Interviewer: The target is UPF0235 protein ASE94_05530 from Devosiaceae, possibly just one domain of it: MLSLRVTPNAGRDAIDGIEQRDDGTAVLRLRVSAVPDKGKANAAVLALLAKSLSIPKSSLTLVSGELSRFKTVHVVGDIDILVSRLSTLG

The starting binder is a nanobody, numbered sequentially along its chain: QVQLQESGGGLVQAGGSLRLSCAGSGRTGPYFREAWFRQAPGKEREFVSSIYGSGGRTVYRDSVKGRFTIARDNAANAVYLQMNSLKPEDTAVYYCAAALLPGPMDYWGQGTQVTVSS

Predicted complex (target, then binder):
Amino acid sequence: MLSLRVTPNAGRDAIDGIEQRDDGTAVLRLRVSAVPDKGKANAAVLALLAKSLSIPKSSLTLVSGELSRFKTVHVVGDIDILVSRLSTLG
Amino acid sequence: QVQLQESGGGLVQAGGSLRLSCAGSGRTGPYFREAWFRQAPGKEREFVSSIYGSGGRTVYRDSVKGRFTIARDNAANAVYLQMNSLKPEDTAVYYCAAALLPGPMDYWGQGTQVTVSS
């Protein structure tokens, strides 16, 4: 499970890095240029993740946070490769 | 089967030091994030410190910043918490935890008791 904090309607699509939250959880911060229209921002989030992790978009499923800046995404794939790629972002 | 096991807890006088160790087994690949949590009797479990990413970025609860240091040794598959200038309010069971991805912790240790006497 991958936890996200999303900023829509940004100047560009980007992964900004890791944010450590007060409750001891960590989120991946990202920005999308898509407007905060329900499906558009969420689709842009999944597309950015797929590109950044070099995995098919079909490997990503939004499991919670459809209307929230805090989202949870289920990722299917080689866990060691995913950990390695995500670790270079922080 | 991934297992995390803490060691190094014990009884220490206020102002003293302890070093906690968290040994991992069952997985040879890295974790995205390792962390220490603690829980005192009758209180909710609280975040203490974490280390994450390939650069080993560290975060500390404000009340322990400057006194505690988290360190990761990937070659030994271990994480450490150096606790200096200990106070009675640091008394708790300390838990090691690890997460494969940014998000909730996937694995938890059984805990080690730290008791700080005045």

Where do they meet?

Designer: The site spans the target's helical stretch from Ile79 to Ser87, strand residues including Leu2, Ser3, Ile18, Gln20 and Gly24 to Leu28, and nearby loops. The nanobody brings all three CDR loops and some framework. These structures and binding effects, however plausible, are computed rather than measured.

Interviewer: Take Phe32Leu in CDR1, where phenylalanine rests against the target's Ile18, Leu86 and Ser87. Does it weaken or strengthen predicted binding?

Designer: It strengthens it, and this variant becomes the current lead. Leucine keeps Leu86 and Ser87 but releases Ile18. The binder's Pro102 gains the target's Val27 and Leu28, while its Arg33 loses Thr25 and its Leu101 loses Leu86. A smaller hydrophobic side chain may let the loops settle better.

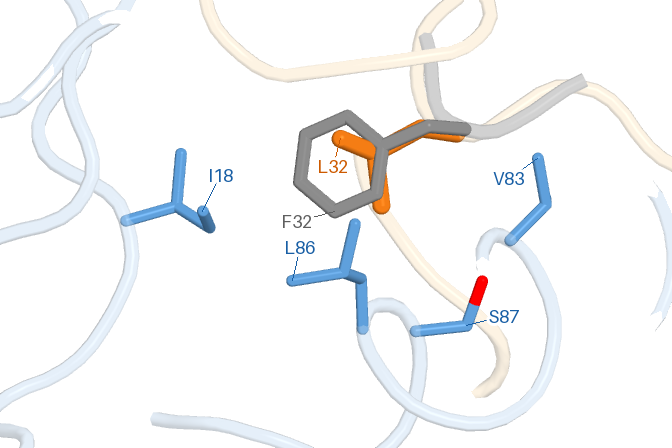
Phe32Leu, with the old side chain gray, the new one orange, and target Ile18, Val83, Leu86 and Ser87 blue. Dashes in these pictures mark polar contacts in a single prediction; a bond that most other predictions lack is treated as absent in the text.

Interviewer: In CDR3, Leu100 lies against Ile79 and Val83 of the target's helix. Is modelled binding diminished in the Leu100Phe variant?

Designer: Yes, diminished. The ring touches the same residues, while the binder's Leu101 loses target Leu2. The extra bulk may displace its neighbor without finding anything new.

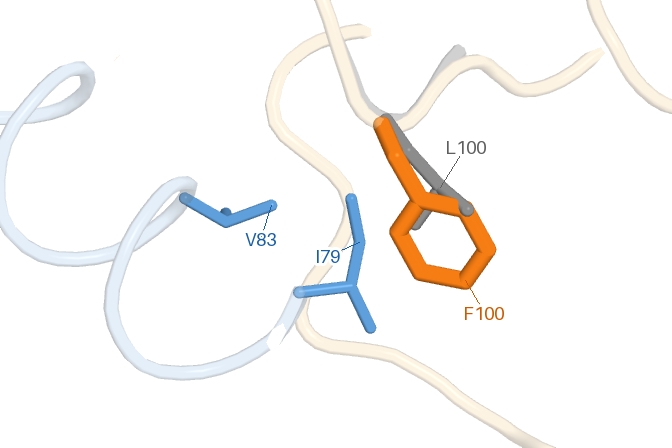
Leu100Phe beside target Ile79 and Val83.

Interviewer: Gly103, also in CDR3, makes a backbone-to-backbone hydrogen bond with target Ala26. Does the Gly103Pro variant lose predicted affinity?

Designer: Yes, a great deal, and no reliable bound arrangement emerges. Proline lacks an amide hydrogen and restricts the backbone, so it probably disrupts a pairing that suits small, flexible glycine.

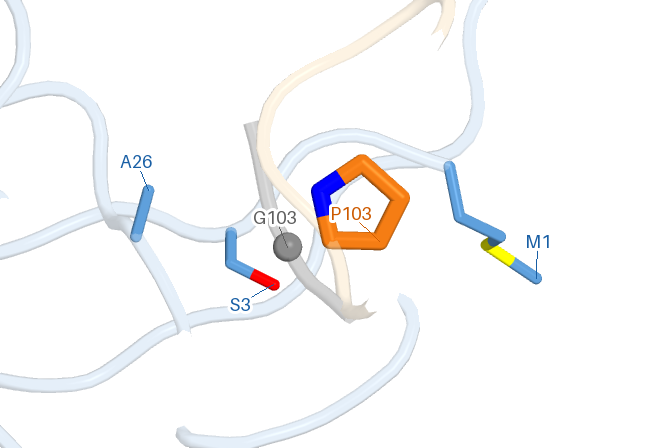
Gly103Pro with target Met1, Ser3 and Ala26.

Interviewer: Ser50 in CDR2 hydrogen-bonds to target Gln20. What is the expected affinity change for Ser50Tyr?

Designer: None to speak of, so serine stays. Tyrosine leans on the target's Gln20 and Gly24 and hydrogen-bonds to the backbone of Arg21 and Gly24. However, the binder's Phe47 loses Gly24 and its Val59 loses Gln20, so gains and losses seem to cancel.

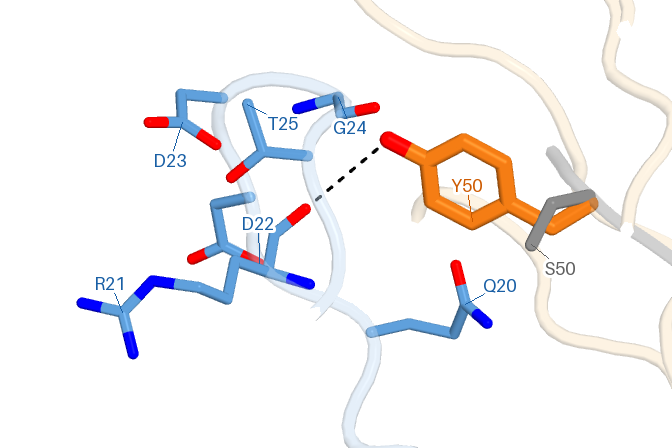
Ser50Tyr alongside target Gln20 through Thr25.

Interviewer: Nearby, the binder's Tyr52 covers target Ile18. Does Tyr52Asp weaken or strengthen computed binding?

Designer: It weakens it. Aspartate finds no lasting partner, the binder's Leu32 loses Ser87, and its Arg33 loses both Ala26 and the Gly24 hydrogen bond. A short, charged group is a poor cover for isoleucine, and the ring probably supported its neighbors too.

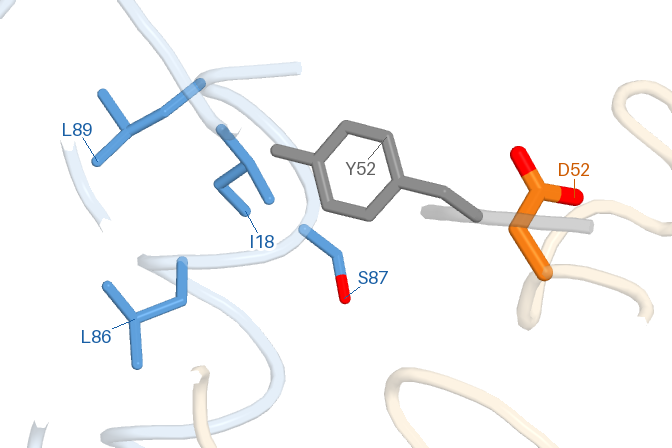
Tyr52Asp with target Ile18, Leu86, Ser87 and Leu89.

Interviewer: In the current lead, CDR3's Leu101 touches the target's Met1, Leu2 and Ile79. Is predicted binding diminished in the Leu101Ile variant?

Designer: Yes, it is. Isoleucine keeps Met1 and Leu2 and trades Ile79 for Leu82 and Leu86. Those contacts alone don't explain the drop, though branching close to the backbone may fit this loop poorly.

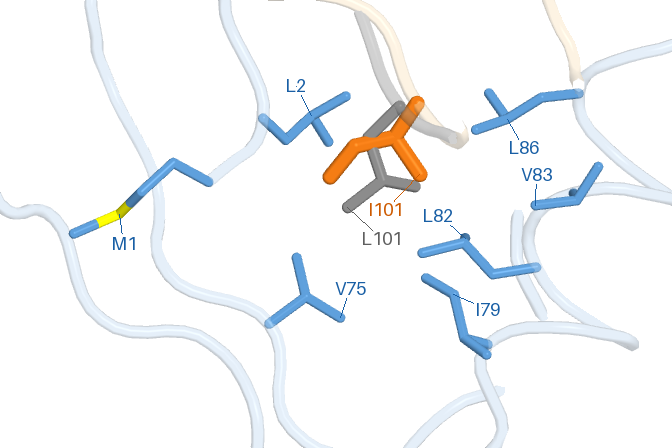
Leu101Ile among target Met1, Leu2, Ile79, Leu82 and Leu86.

Interviewer: The binder's Pro102 nestles against target Leu2, Val27 and Leu28, and its backbone hydrogen-bonds to that of Ser3. Does the Pro102Asp variant lose affinity in the model?

Designer: Yes, heavily, with no trustworthy complex predicted. Burying a carboxylate among hydrophobic side chains means stripping away its water with little in return, which is the likely trouble.

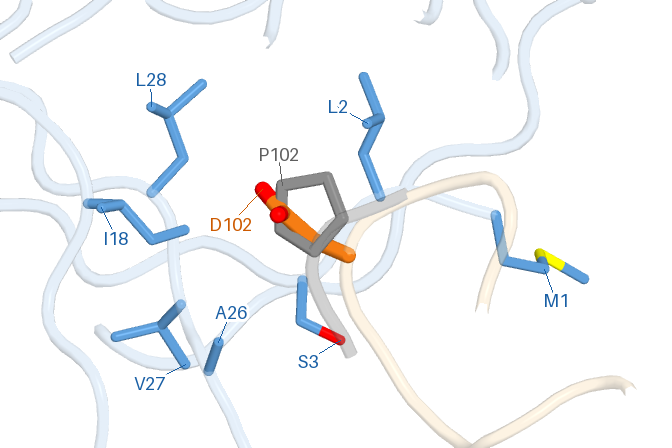
Pro102Asp with target Leu2, Ser3, Val27 and Leu28.

Interviewer: Back in CDR1, Leu32 contacts target Leu86 and Ser87. What affinity change is expected for Leu32Tyr?

Designer: A large decrease, and the binder can't be placed with confidence. Phenylalanine was accommodated but did less well than leucine, so space may be tight. Tyrosine adds a hydroxyl that could clash or be buried without a partner.

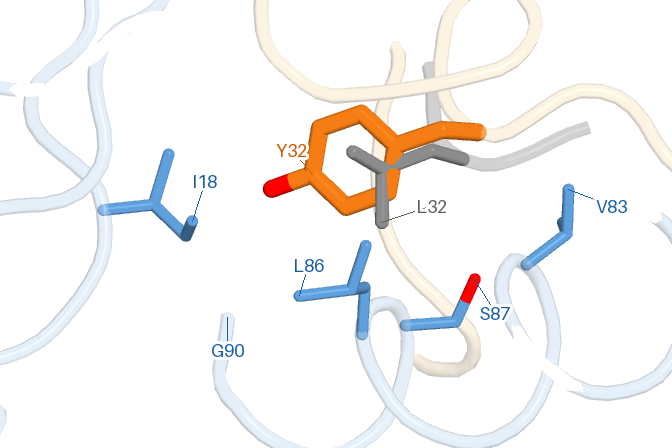
Leu32Tyr near target Ile18, Val83, Leu86 and Ser87.

Interviewer: Next door, the binder's Arg33 hydrogen-bonds to target Gln20 and the Gly24 backbone, and rests on Ala26. Does Arg33Lys weaken or strengthen predicted binding?

Designer: It weakens it. Lysine keeps the hydrogen bonds but leaves Ala26. Its more concentrated charge may be harder to bury among these uncharged partners, though the contacts don't settle that.

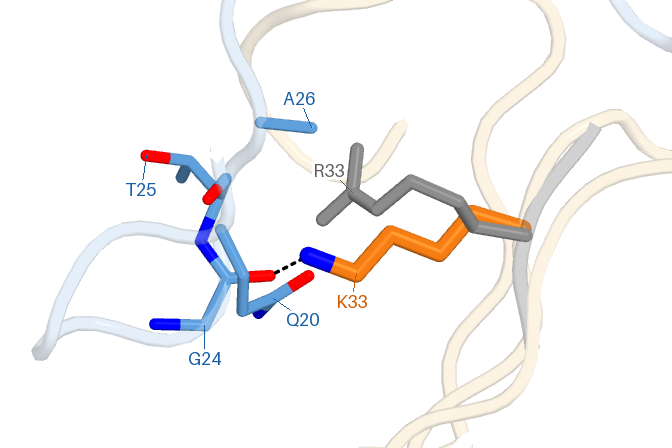
Arg33Lys with target Gln20, Gly24, Thr25 and Ala26.

Interviewer: Return to the binder's Gly103 and its backbone bond with target Ala26. Is computed binding diminished in the Gly103Leu variant?

Designer: Yes, severely, and no dependable binding mode appears. Leucine has the amide hydrogen that proline lacks, so that alone can't explain both results. The position probably has no room for a side chain, or needs a backbone shape that glycine adopts most easily.

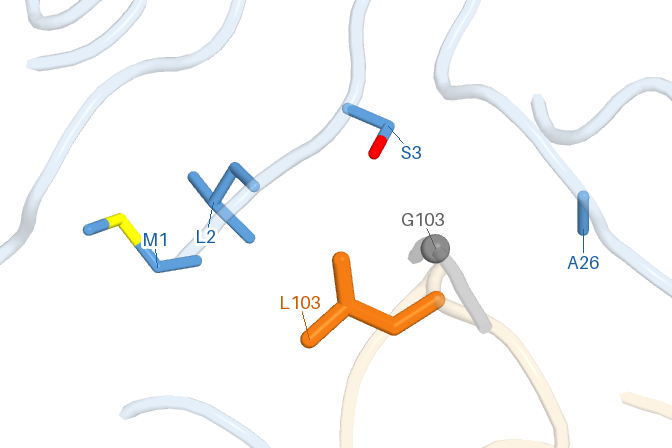
Gly103Leu with target Met1, Leu2, Ser3 and Ala26.

Interviewer: Consider Pro102Val, replacing the proline that meets target Leu2, Val27, Leu28 and the Ser3 backbone. Does this variant lose predicted affinity?

Designer: No, affinity is preserved, though proline stays. Valine keeps those contacts and adds target Ile18 and Ala26, while the binder's Leu100 loses Val83. Set beside aspartate, this suggests that being compact and nonpolar matters more than having proline's ring.

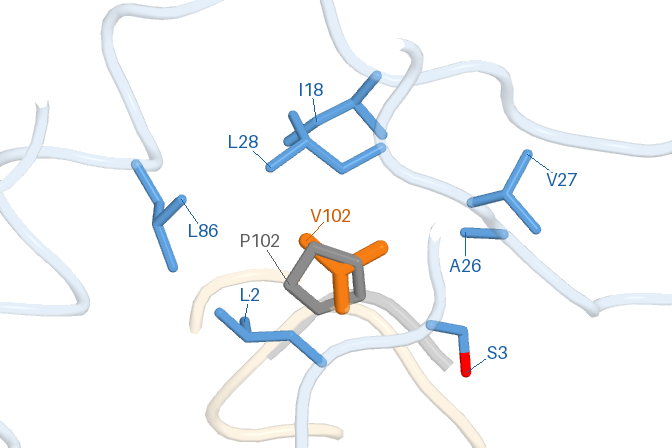
Pro102Val among target Leu2, Ser3, Ile18, Ala26, Val27 and Leu28.

Interviewer: And what is the expected affinity change for Leu101Met, where leucine touches target Met1, Leu2 and Ile79?

Designer: Essentially none, so leucine remains. Methionine contacts Met1, Leu2, Leu82 and Leu86, just as isoleucine does, which points to shape or flexibility as the difference between them. Elsewhere, the binder's Phe47 gains Asp22, its Ser50 and Tyr52 pack against Gln20, and its Arg57 loses a hydrogen bond to the Gly90 backbone.

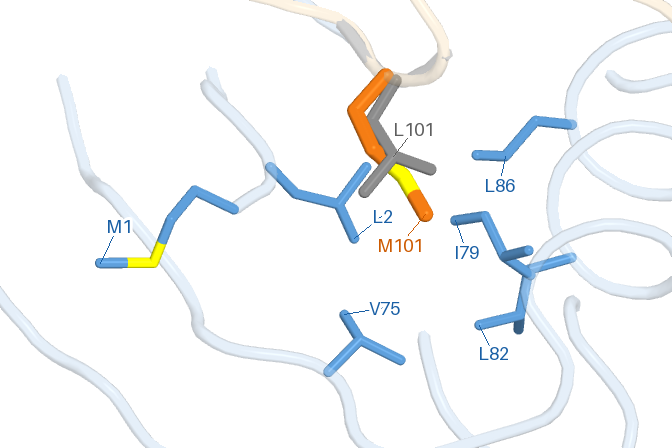
Leu101Met among target Met1, Leu2, Ile79, Leu82 and Leu86.

Interviewer: Arg33Trp replaces the arginine that hydrogen-bonds to target Gln20 and Gly24 and touches Ala26. Does it weaken or strengthen modelled binding?

Designer: It weakens it. Tryptophan lies against the target's Thr25 and Ala26 but makes neither hydrogen bond. Its broad surface apparently can't compensate for leaving those polar groups unserved.

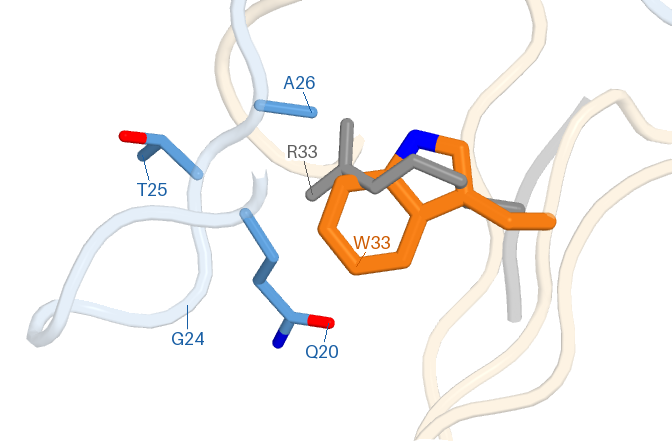
Arg33Trp with target Gln20, Gly24, Thr25 and Ala26.

Interviewer: Arg33Gln changes that same arginine, with its links to target Gln20, Gly24 and Ala26. Is predicted binding diminished?

Designer: No, it is enhanced, and this becomes the current lead. Glutamine keeps the hydrogen bonds and leaves Ala26, as lysine does, so the advantage may lie in being neutral and shorter. CDR3 also shifts: Leu101 trades target Leu2 for Leu86, Pro102 trades Leu28 for Ala26, and Leu100 loses Val83.

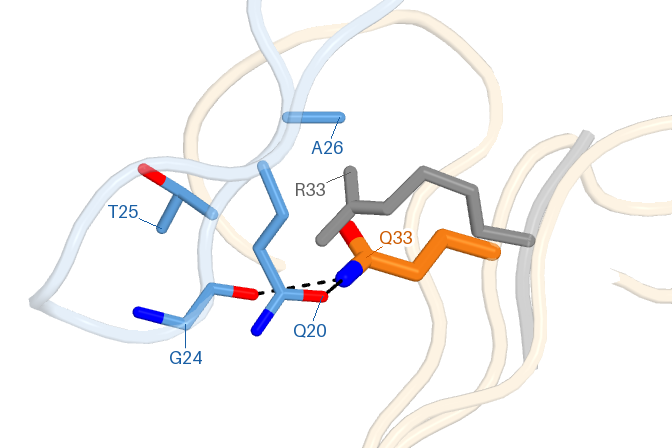
Arg33Gln with target Gln20, Gly24, Thr25 and Ala26.

Interviewer: Met105 in CDR3 only grazes target Gly24. Does the Met105Phe variant lose computed affinity?

Designer: Yes, affinity is lost. The ring sits against the target's Gly24 and Thr25, and the binder's Pro102 regains Leu28, but its Leu101 loses Leu86. Perhaps bulk at this edge nudges the loop away from the helix; the contacts give no firm answer.

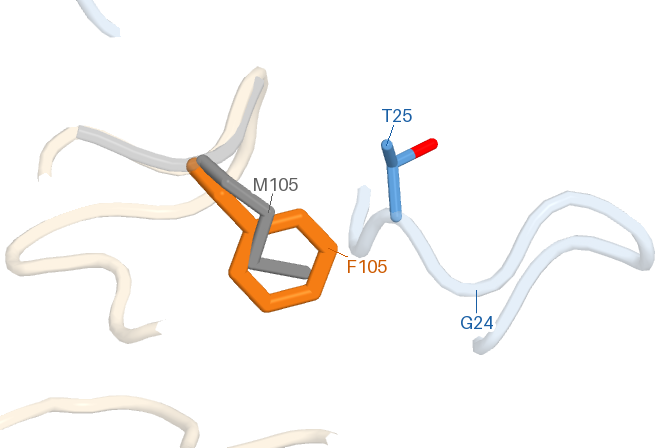
Met105Phe beside target Gly24 and Thr25.

Interviewer: Gly55 in CDR2 has no consistent contact with the target. What affinity change is expected for Gly55Asn?

Designer: An increase, making this the current lead. Asparagine merely brushes target Gly90, so the benefit is probably indirect, through the loop's shape. The binder's Tyr52 gains a hydrogen bond to Gln20 and contact with Ala26, and its Leu100 recovers Val83, although its Ser54 loses a hydrogen bond to the Ser87 backbone.

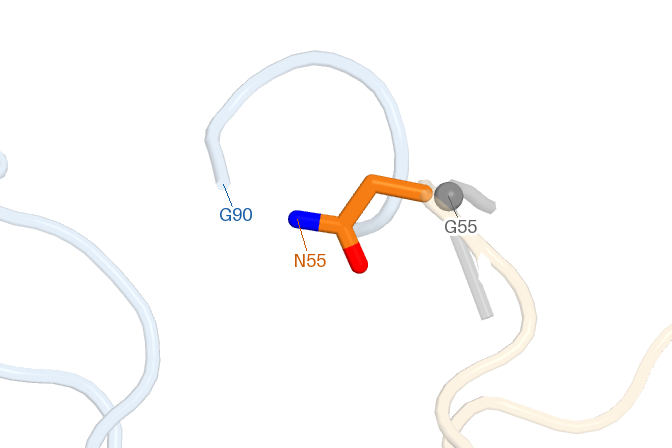
Gly55Asn near target Gly90.

Interviewer: The binder's Ser54 now simply rests against target Ser87. Does Ser54Ala weaken or strengthen predicted binding?

Designer: Neither; it's steady, and serine is kept. Alanine makes only a glancing contact with Ser87, suggesting that the hydroxyl contributes little in the current lead.

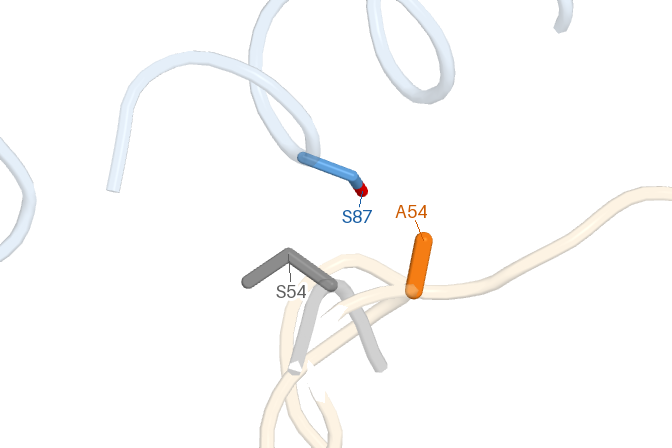
Ser54Ala beside target Ser87.

Interviewer: Arg27 in CDR1 forms a salt bridge with target Asp80. Is modelled binding diminished in the Arg27Glu variant?

Designer: Yes, diminished. Glutamate holds no stable contact, probably because it is repelled by Asp80. The binder's Leu101 also loses Ile79, and its Ser54 regaining the hydrogen bond to Ser87 isn't enough to compensate.

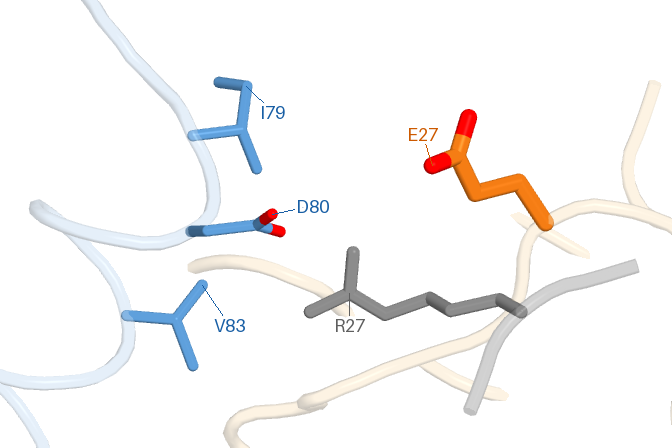
Arg27Glu with target Ile79, Asp80 and Val83.

Interviewer: Which design comes out best overall?

Designer: The one carrying Phe32Leu, Arg33Gln and Gly55Asn. It is predicted to bind far better than the starting nanobody, with moderate confidence in the modelled interface.

Its sequence is: QVQLQESGGGLVQAGGSLRLSCAGSGRTGPYLQEAWFRQAPGKEREFVSSIYGSNGRTVYRDSVKGRFTIARDNAANAVYLQMNSLKPEDTAVYYCAAALLPGPMDYWGQGTQVTVSS

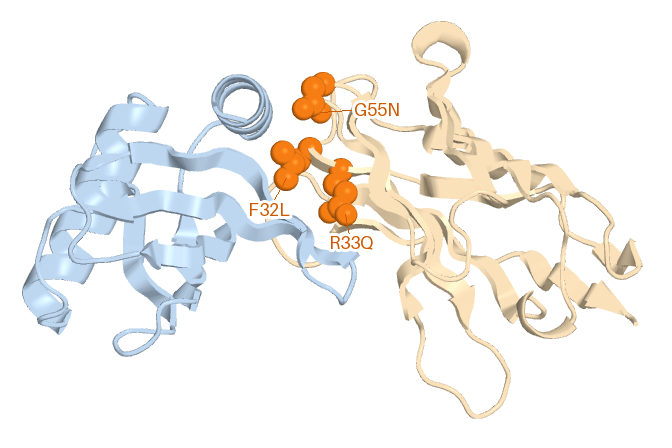
The final complex, with the target pale blue, the binder pale orange and the side chains that differ from the start as orange spheres.

Interviewer: So what does this target want from a binder?

Designer: The predictions favor a snug, nonpolar CDR3. Leucine at binder position 100 and leucine or methionine at 101 meet the target's helix. Proline or valine at 102, followed by glycine at 103, allows backbone pairing with target Ser3 and Ala26.

Around that core, they favor leucine at binder position 32, tyrosine at 52 over target Ile18, and neutral glutamine at 33, hydrogen-bonding to the target's Gly24 backbone. Arginine at 27 complements target Asp80, and asparagine at 55 seems to help indirectly. Positions 50 and 54 tolerate the alternatives tried.

They argue against acidic side chains at binder positions 27, 52 and 102, aromatic rings at 32, 33, 100 and 105, lysine at 33, isoleucine at 101, and replacing Gly103. On this surface, well-fitted side chains of modest size generally look more promising than added bulk.